Interviewer: The target is Toxin ParE1/3/4: MVQIKWAKRALHDLHEIYEFIATDSPRYAQIQVERIQESVLNLAKFPSLGRQVPEFPHLPYREVLVGNYRVLYRVEEKAGRILVMSVVHGRRLLKEPPNYG

The starting nanobody, numbered sequentially along the chain, is: EVQLVESGGGLVQAGGFLRLSCELRGSTLDFVTVAWFRQAPGKEREFVAGMIFYSTYSEFVKGRFTISRDNAKSTVYLQMSSLKPEDTAIYFCARSSEFIPFRDPEDYEYWGRGTQVTVSS

Designer: Every structure and binding effect here is a computed prediction, not a measurement.

Interviewer: What does F31→A/F53→L do to the nanobody?

Designer: It is predicted to bind much more weakly. F31 in CDR1 lies against the target's helical L11, H12 and H15, and F53 in CDR2 against L14, H15, Y18 and V33. Shrinking both probably leaves that surface poorly covered, though the model cannot place this design reliably.

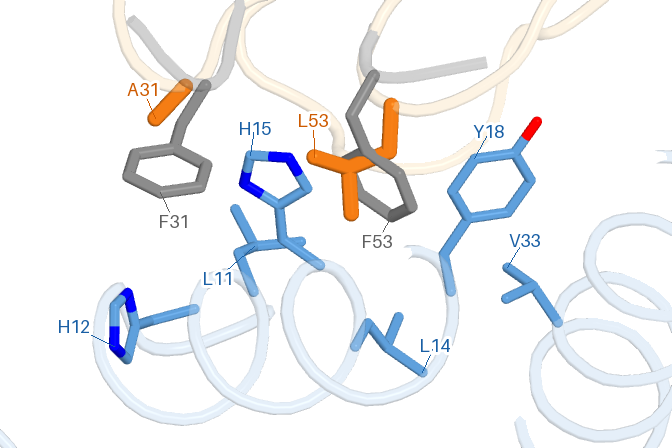
F31→A/F53→L overlaid on the earlier pose near target L11, H15 and Y18, with old side chains gray, new ones orange and the target blue. The close-ups each come from a single predicted structure, whose polar contacts are dashed; the text counts only contacts that most of the models share.

Interviewer: And F31→V/F99→L?

Designer: Weaker binding is predicted. F99 in CDR3 nestles among the target's W6, L11, L14 and Q37. Both replacements stay hydrophobic but have less reach, which may matter, although the new contacts are uncertain.

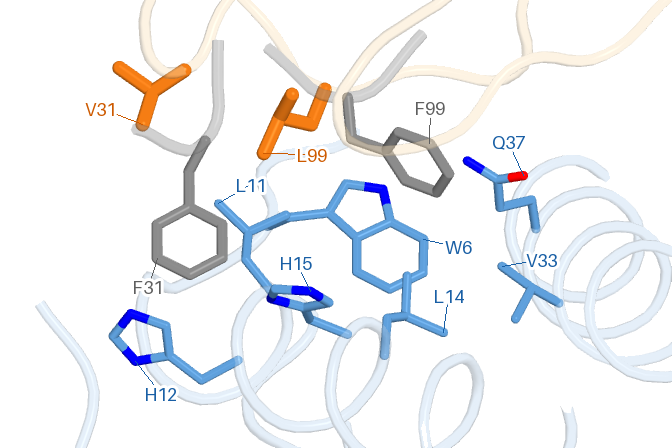
F31→V/F99→L beside target W6, L11, H12 and L14.

Interviewer: What about Y54→E/S55→G in CDR2?

Designer: Predicted binding is far weaker, with no dependable pose. Y54 rests on target Y18, Q30, V33 and E34, while S55 only grazes Q30. Glutamate would remove the ring and put a negative charge near E34, and glycine may loosen the loop.

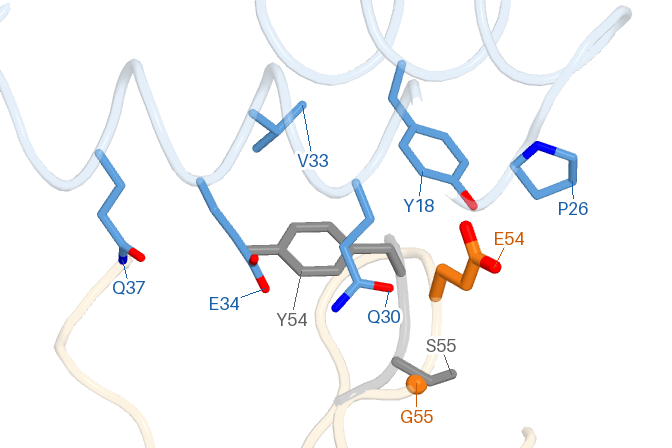
Y54→E/S55→G overlaid on the earlier pose near target Y18, Q30 and E34.

Interviewer: How does F31→L/S55→T/S96→R fare?

Designer: It is predicted to bind more weakly, and its placement is unclear. Leucine changes the side chain facing target L11, H12 and H15, threonine adds a methyl near Q30, and arginine brings bulk to a CDR3 position without lasting target contact. Their effects cannot be separated.

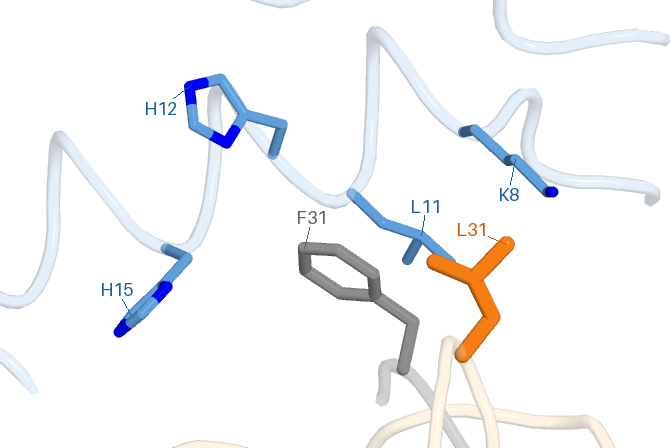
F31→L with target K8, L11, H12 and H15.

Interviewer: And F31→L/T56→K?

Designer: This design is predicted to bind much more tightly and becomes the incumbent. Where T56 merely brushed target Q30, K56 forms a salt bridge with E34. L31 keeps L11 and H12 but leaves H15. Elsewhere, the binder's Y54 gains a hydrogen bond to E34, E98 gains one to W6's backbone, and F99's backbone bonds to W6 while its contact with L11 goes. The charge pairing plausibly helps, but neither mutation is tested alone.

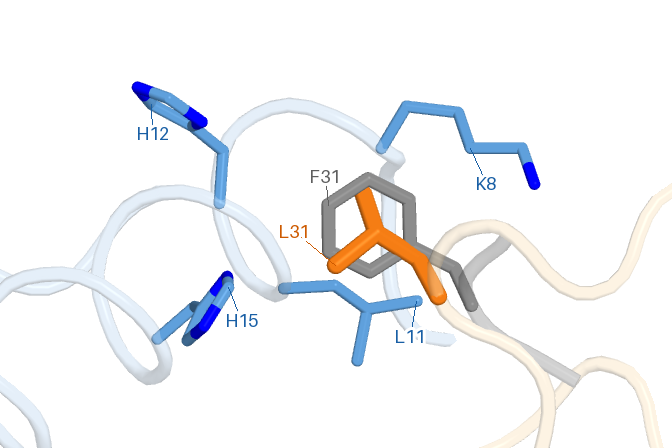
F31→L facing target K8, L11, H12 and H15.

Interviewer: From that incumbent, what does L31→T/F53→R do?

Designer: Binding is expected to be much weaker, and no clear pose emerges. Threonine offers target L11 less nonpolar surface, and arginine would bring charge into the largely hydrophobic patch F53 covers around L14, Y18 and V33.

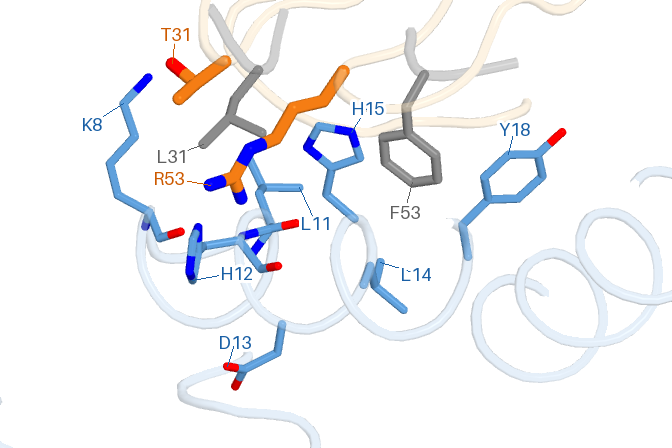
L31→T/F53→R overlaid on the earlier pose near target L11, L14 and Y18.

Interviewer: What about L31→V/F99→Y?

Designer: That is predicted to bind far more weakly. Valine may fall short of target L11 and H12. Tyrosine keeps F99's ring, but its hydroxyl may lack room or a partner among W6, L14 and V33. Without a reliable pose, both explanations are tentative.

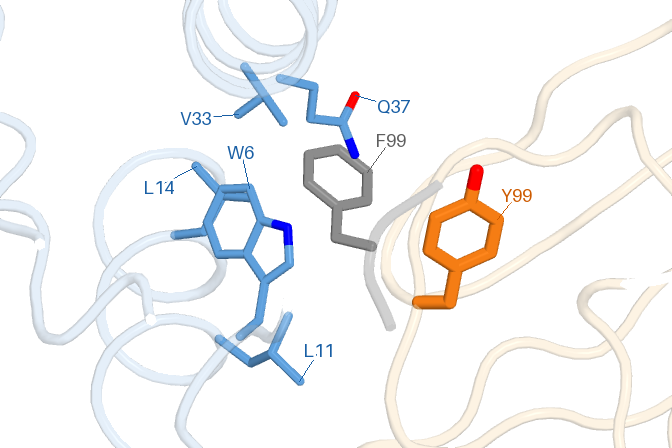
F99→Y among target W6, L14, V33 and Q37.

Interviewer: And L31→Y/Y54→I/F99→L?

Designer: The prediction is much weaker binding, with uncertain contacts. Isoleucine cannot reproduce Y54's side-chain hydrogen bond to target E34, leucine supplies less surface than F99 against W6, and tyrosine adds bulk beside L11 and H12.

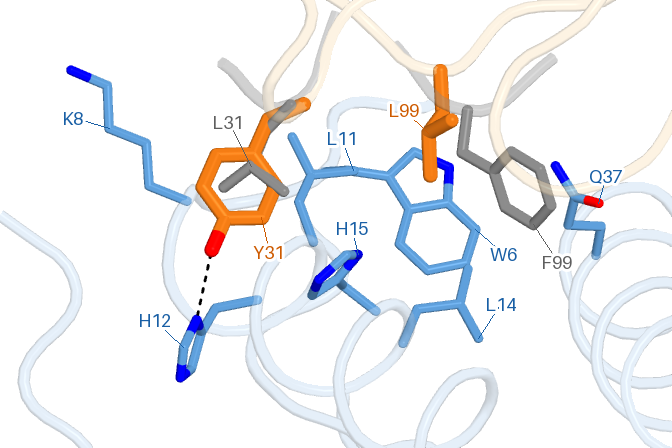
L31→Y/F99→L near target W6, L11, H12 and L14.

Interviewer: How does Y54→N/S97→P/F99→L compare?

Designer: It is predicted to bind much more weakly, and the model cannot settle its position. The rings against target Y18 and W6 both disappear. S97 hardly reaches target L11, but proline could reshape CDR3 just before the residues that grip the target.

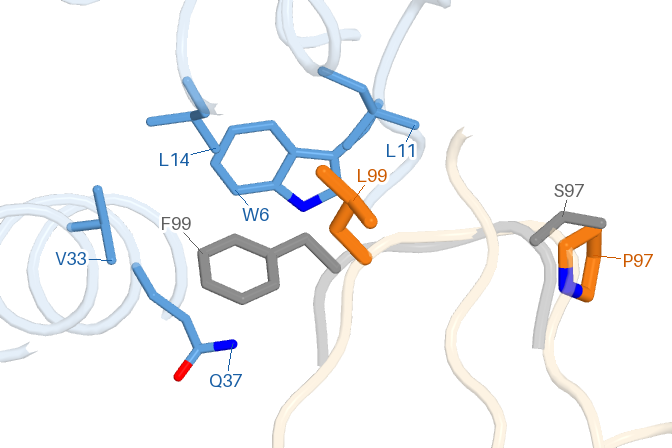
S97→P/F99→L overlaid on the earlier pose near target W6, L11 and L14.

Interviewer: What happens with F53→Y/Y54→F/K56→F?

Designer: Predicted binding weakens sharply, leaving no trustworthy pose. The mutations remove both Y54's hydroxyl and K56's charge, the groups that engage target E34, and add a hydroxyl near L14 and V33. Aromatic rings alone apparently do not suffice.

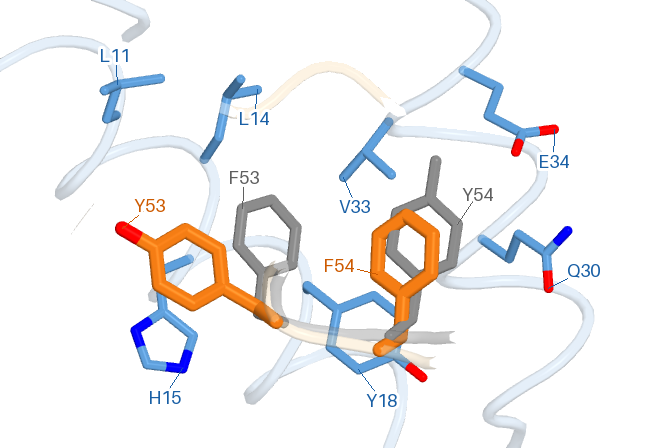
F53→Y/Y54→F overlaid on the earlier pose near target L14, Y18 and E34.

Interviewer: And Y54→I/F99→Q/P101→A?

Designer: Far weaker binding is predicted. P101 in CDR3 sits against target Q37 and L41, and alanine would reduce both that packing and the loop's rigidity. With two contacting rings also gone and the pose uncertain, no single cause stands out.

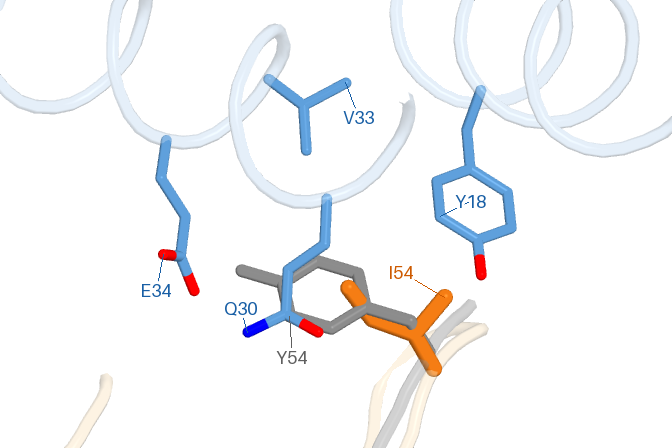
Y54→I overlaid on the earlier pose near target Y18, Q30, V33 and E34.

Interviewer: What does L31→T/F99→Q give?

Designer: A design predicted to bind much more weakly, with unresolved contacts. Polar groups replace hydrophobic ones facing target L11, W6 and L14, and probably shed water at a cost those neighbors cannot repay.

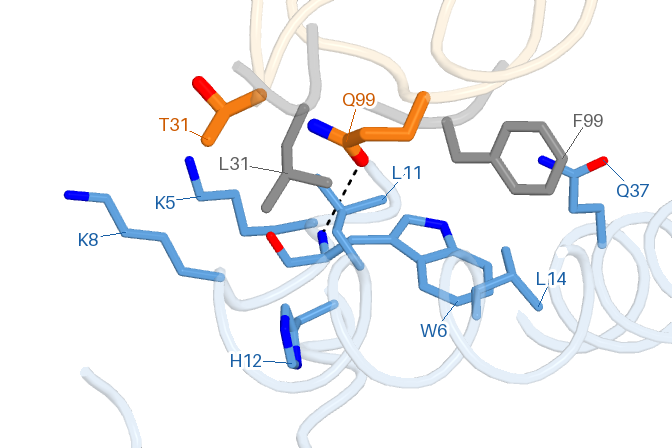
L31→T/F99→Q beside target W6, L11 and L14.

Interviewer: What about E98→Q/D104→A in CDR3?

Designer: It is predicted to bind more tightly and takes over as incumbent. Q98 gives up E98's salt bridge to target K5, but still packs against K5, keeps the hydrogen bond to W6's backbone and adds packing on W6. A neutral amide may suit this strand better. Position 104 has no persistent target contact before or after, yet could contribute indirectly.

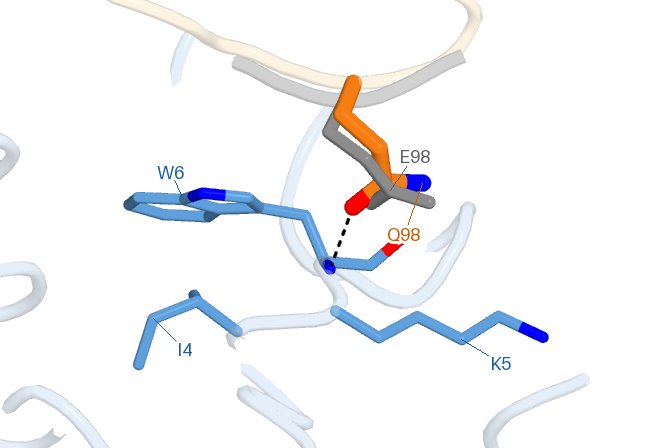
E98→Q alongside target I4, K5 and W6.

Interviewer: Building on that, L31→N/F99→N?

Designer: Binding is predicted to be far weaker. In the incumbent, L31 covers target L11, H12 and again H15, while F99 meets W6, L14, V33 and Q37. Small, polar asparagines seem ill suited to either patch, though the model offers no firm pose.

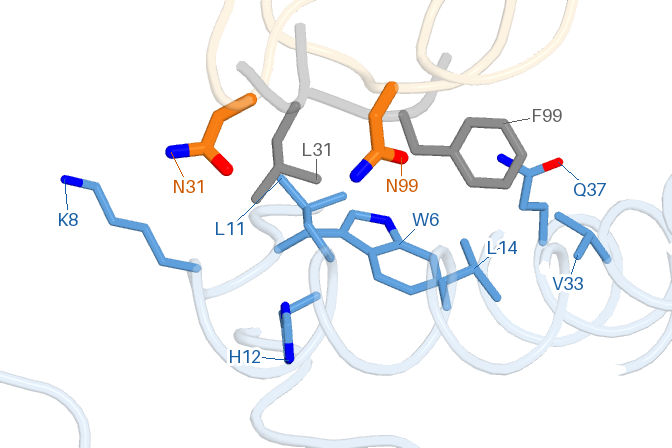
L31→N/F99→N near target W6, L11, H12 and L14.

Interviewer: And S97→D/E106→G/D107→E?

Designer: Predicted binding is essentially unchanged, so the incumbent stays. Position 97 only skims target L11 with either side chain, and the other two CDR3 positions remain without stable target contacts, which may explain the tolerance.

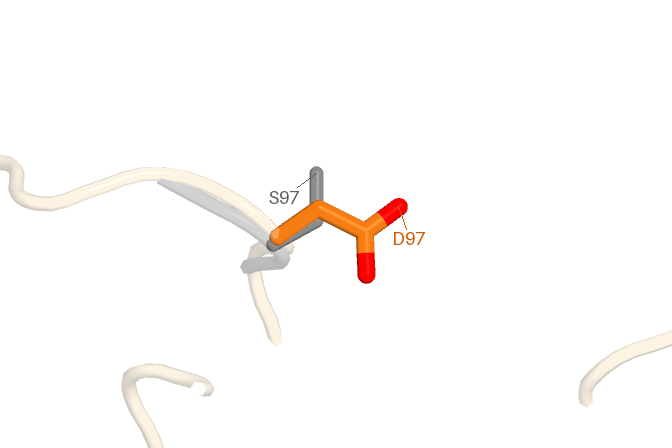
S97→D, with no target residue close enough to show.

Interviewer: How about L31→G/K56→T?

Designer: It is predicted to bind much more weakly and cannot be placed with confidence. Glycine leaves no side chain for target L11, H12 and H15, and threonine cannot form the salt bridge to E34. Either loss could be responsible.

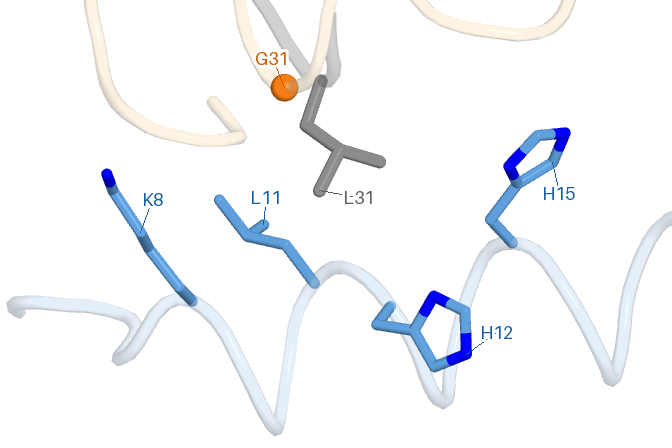
L31→G opposite target K8, L11, H12 and H15.

Interviewer: What does T33→I/S55→T/S97→D do?

Designer: Tighter binding is predicted, making this the incumbent. The contacts do not explain why. Position 33 in CDR1 still has no sustained target contact, 55 and 97 still only graze target Q30 and L11, and F99 loses its backbone hydrogen bond to W6. An effect on loop shape is possible.

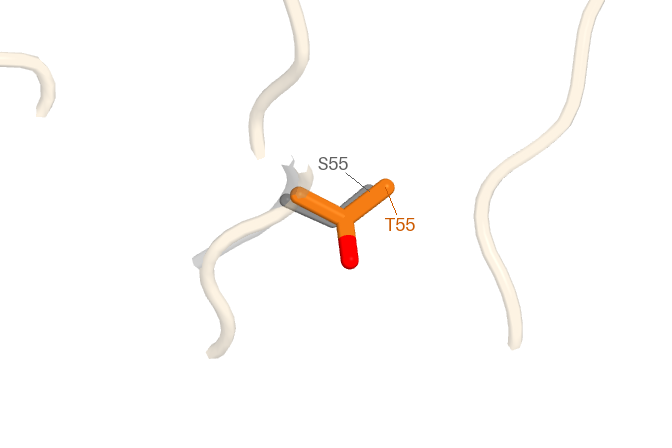
S55→T, with no target residue near enough to appear.

Interviewer: And Y54→S/I100→T?

Designer: That design is predicted to bind far more weakly, with no reliable pose. Serine keeps a hydroxyl but lacks Y54's ring and reach toward target Y18, V33 and E34. I100 bonds to target Q37 through its backbone, which threonine could preserve in principle, so its share is unclear.

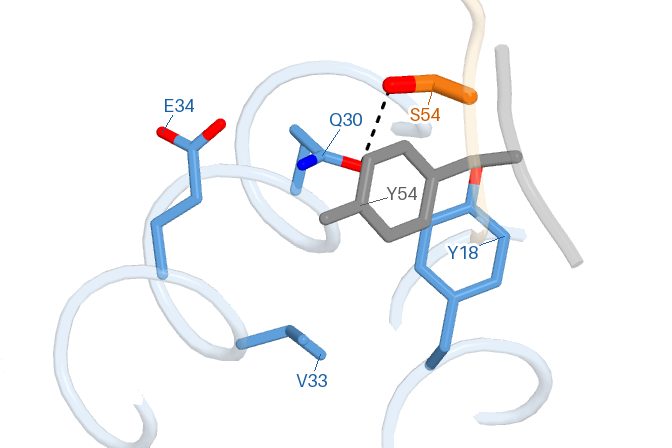
Y54→S facing target Y18, Q30, V33 and E34.

Interviewer: Which design is best overall?

Designer: The one carrying F31→L/T33→I/S55→T/T56→K/S97→D/E98→Q/D104→A. It has a confidently modelled interface and is predicted to bind much more tightly than the starting nanobody.

Its sequence is: EVQLVESGGGLVQAGGFLRLSCELRGSTLDLVIVAWFRQAPGKEREFVAGMIFYTKYSEFVKGRFTISRDNAKSTVYLQMSSLKPEDTAIYFCARSDQFIPFRAPEDYEYWGRGTQVTVSS

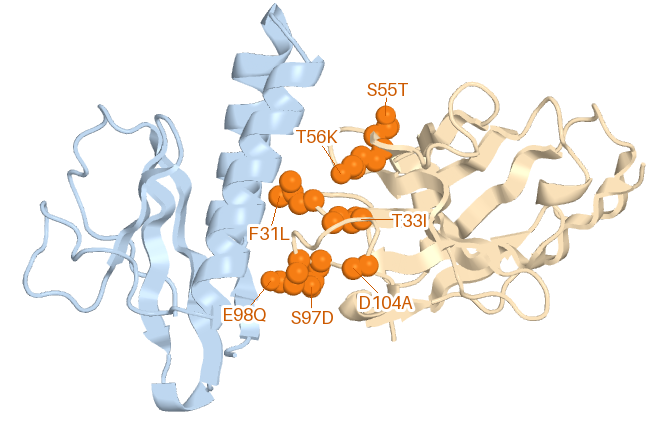
The final complex, with the target pale blue, the binder pale orange and side chains that differ from the start as orange spheres.

Interviewer: What does this target want from a binder?

Designer: The predictions favor hydrophobic coverage of its helices with well-placed polar partners. That means leucine at binder position 31 against target L11, H12 and H15, phenylalanine at 53 against L14, H15, Y18 and V33, and phenylalanine at 99 against W6, L14, V33 and Q37. Target E34 pairs with tyrosine at 54, whose ring also covers Y18, and lysine at 56. In CDR3, glutamine at 98 bonds to W6's backbone without needing a salt bridge to K5, the backbones of F99 and I100 engage Q37, and P101 rests on Q37 and L41.

Because the mutations come in groups, individual preferences remain inferences. Still, the predictions favor avoiding small, polar or charged replacements at 31, 53 and 99, keeping the rings at 53, 54 and 99 as they are, and preserving both partners of target E34.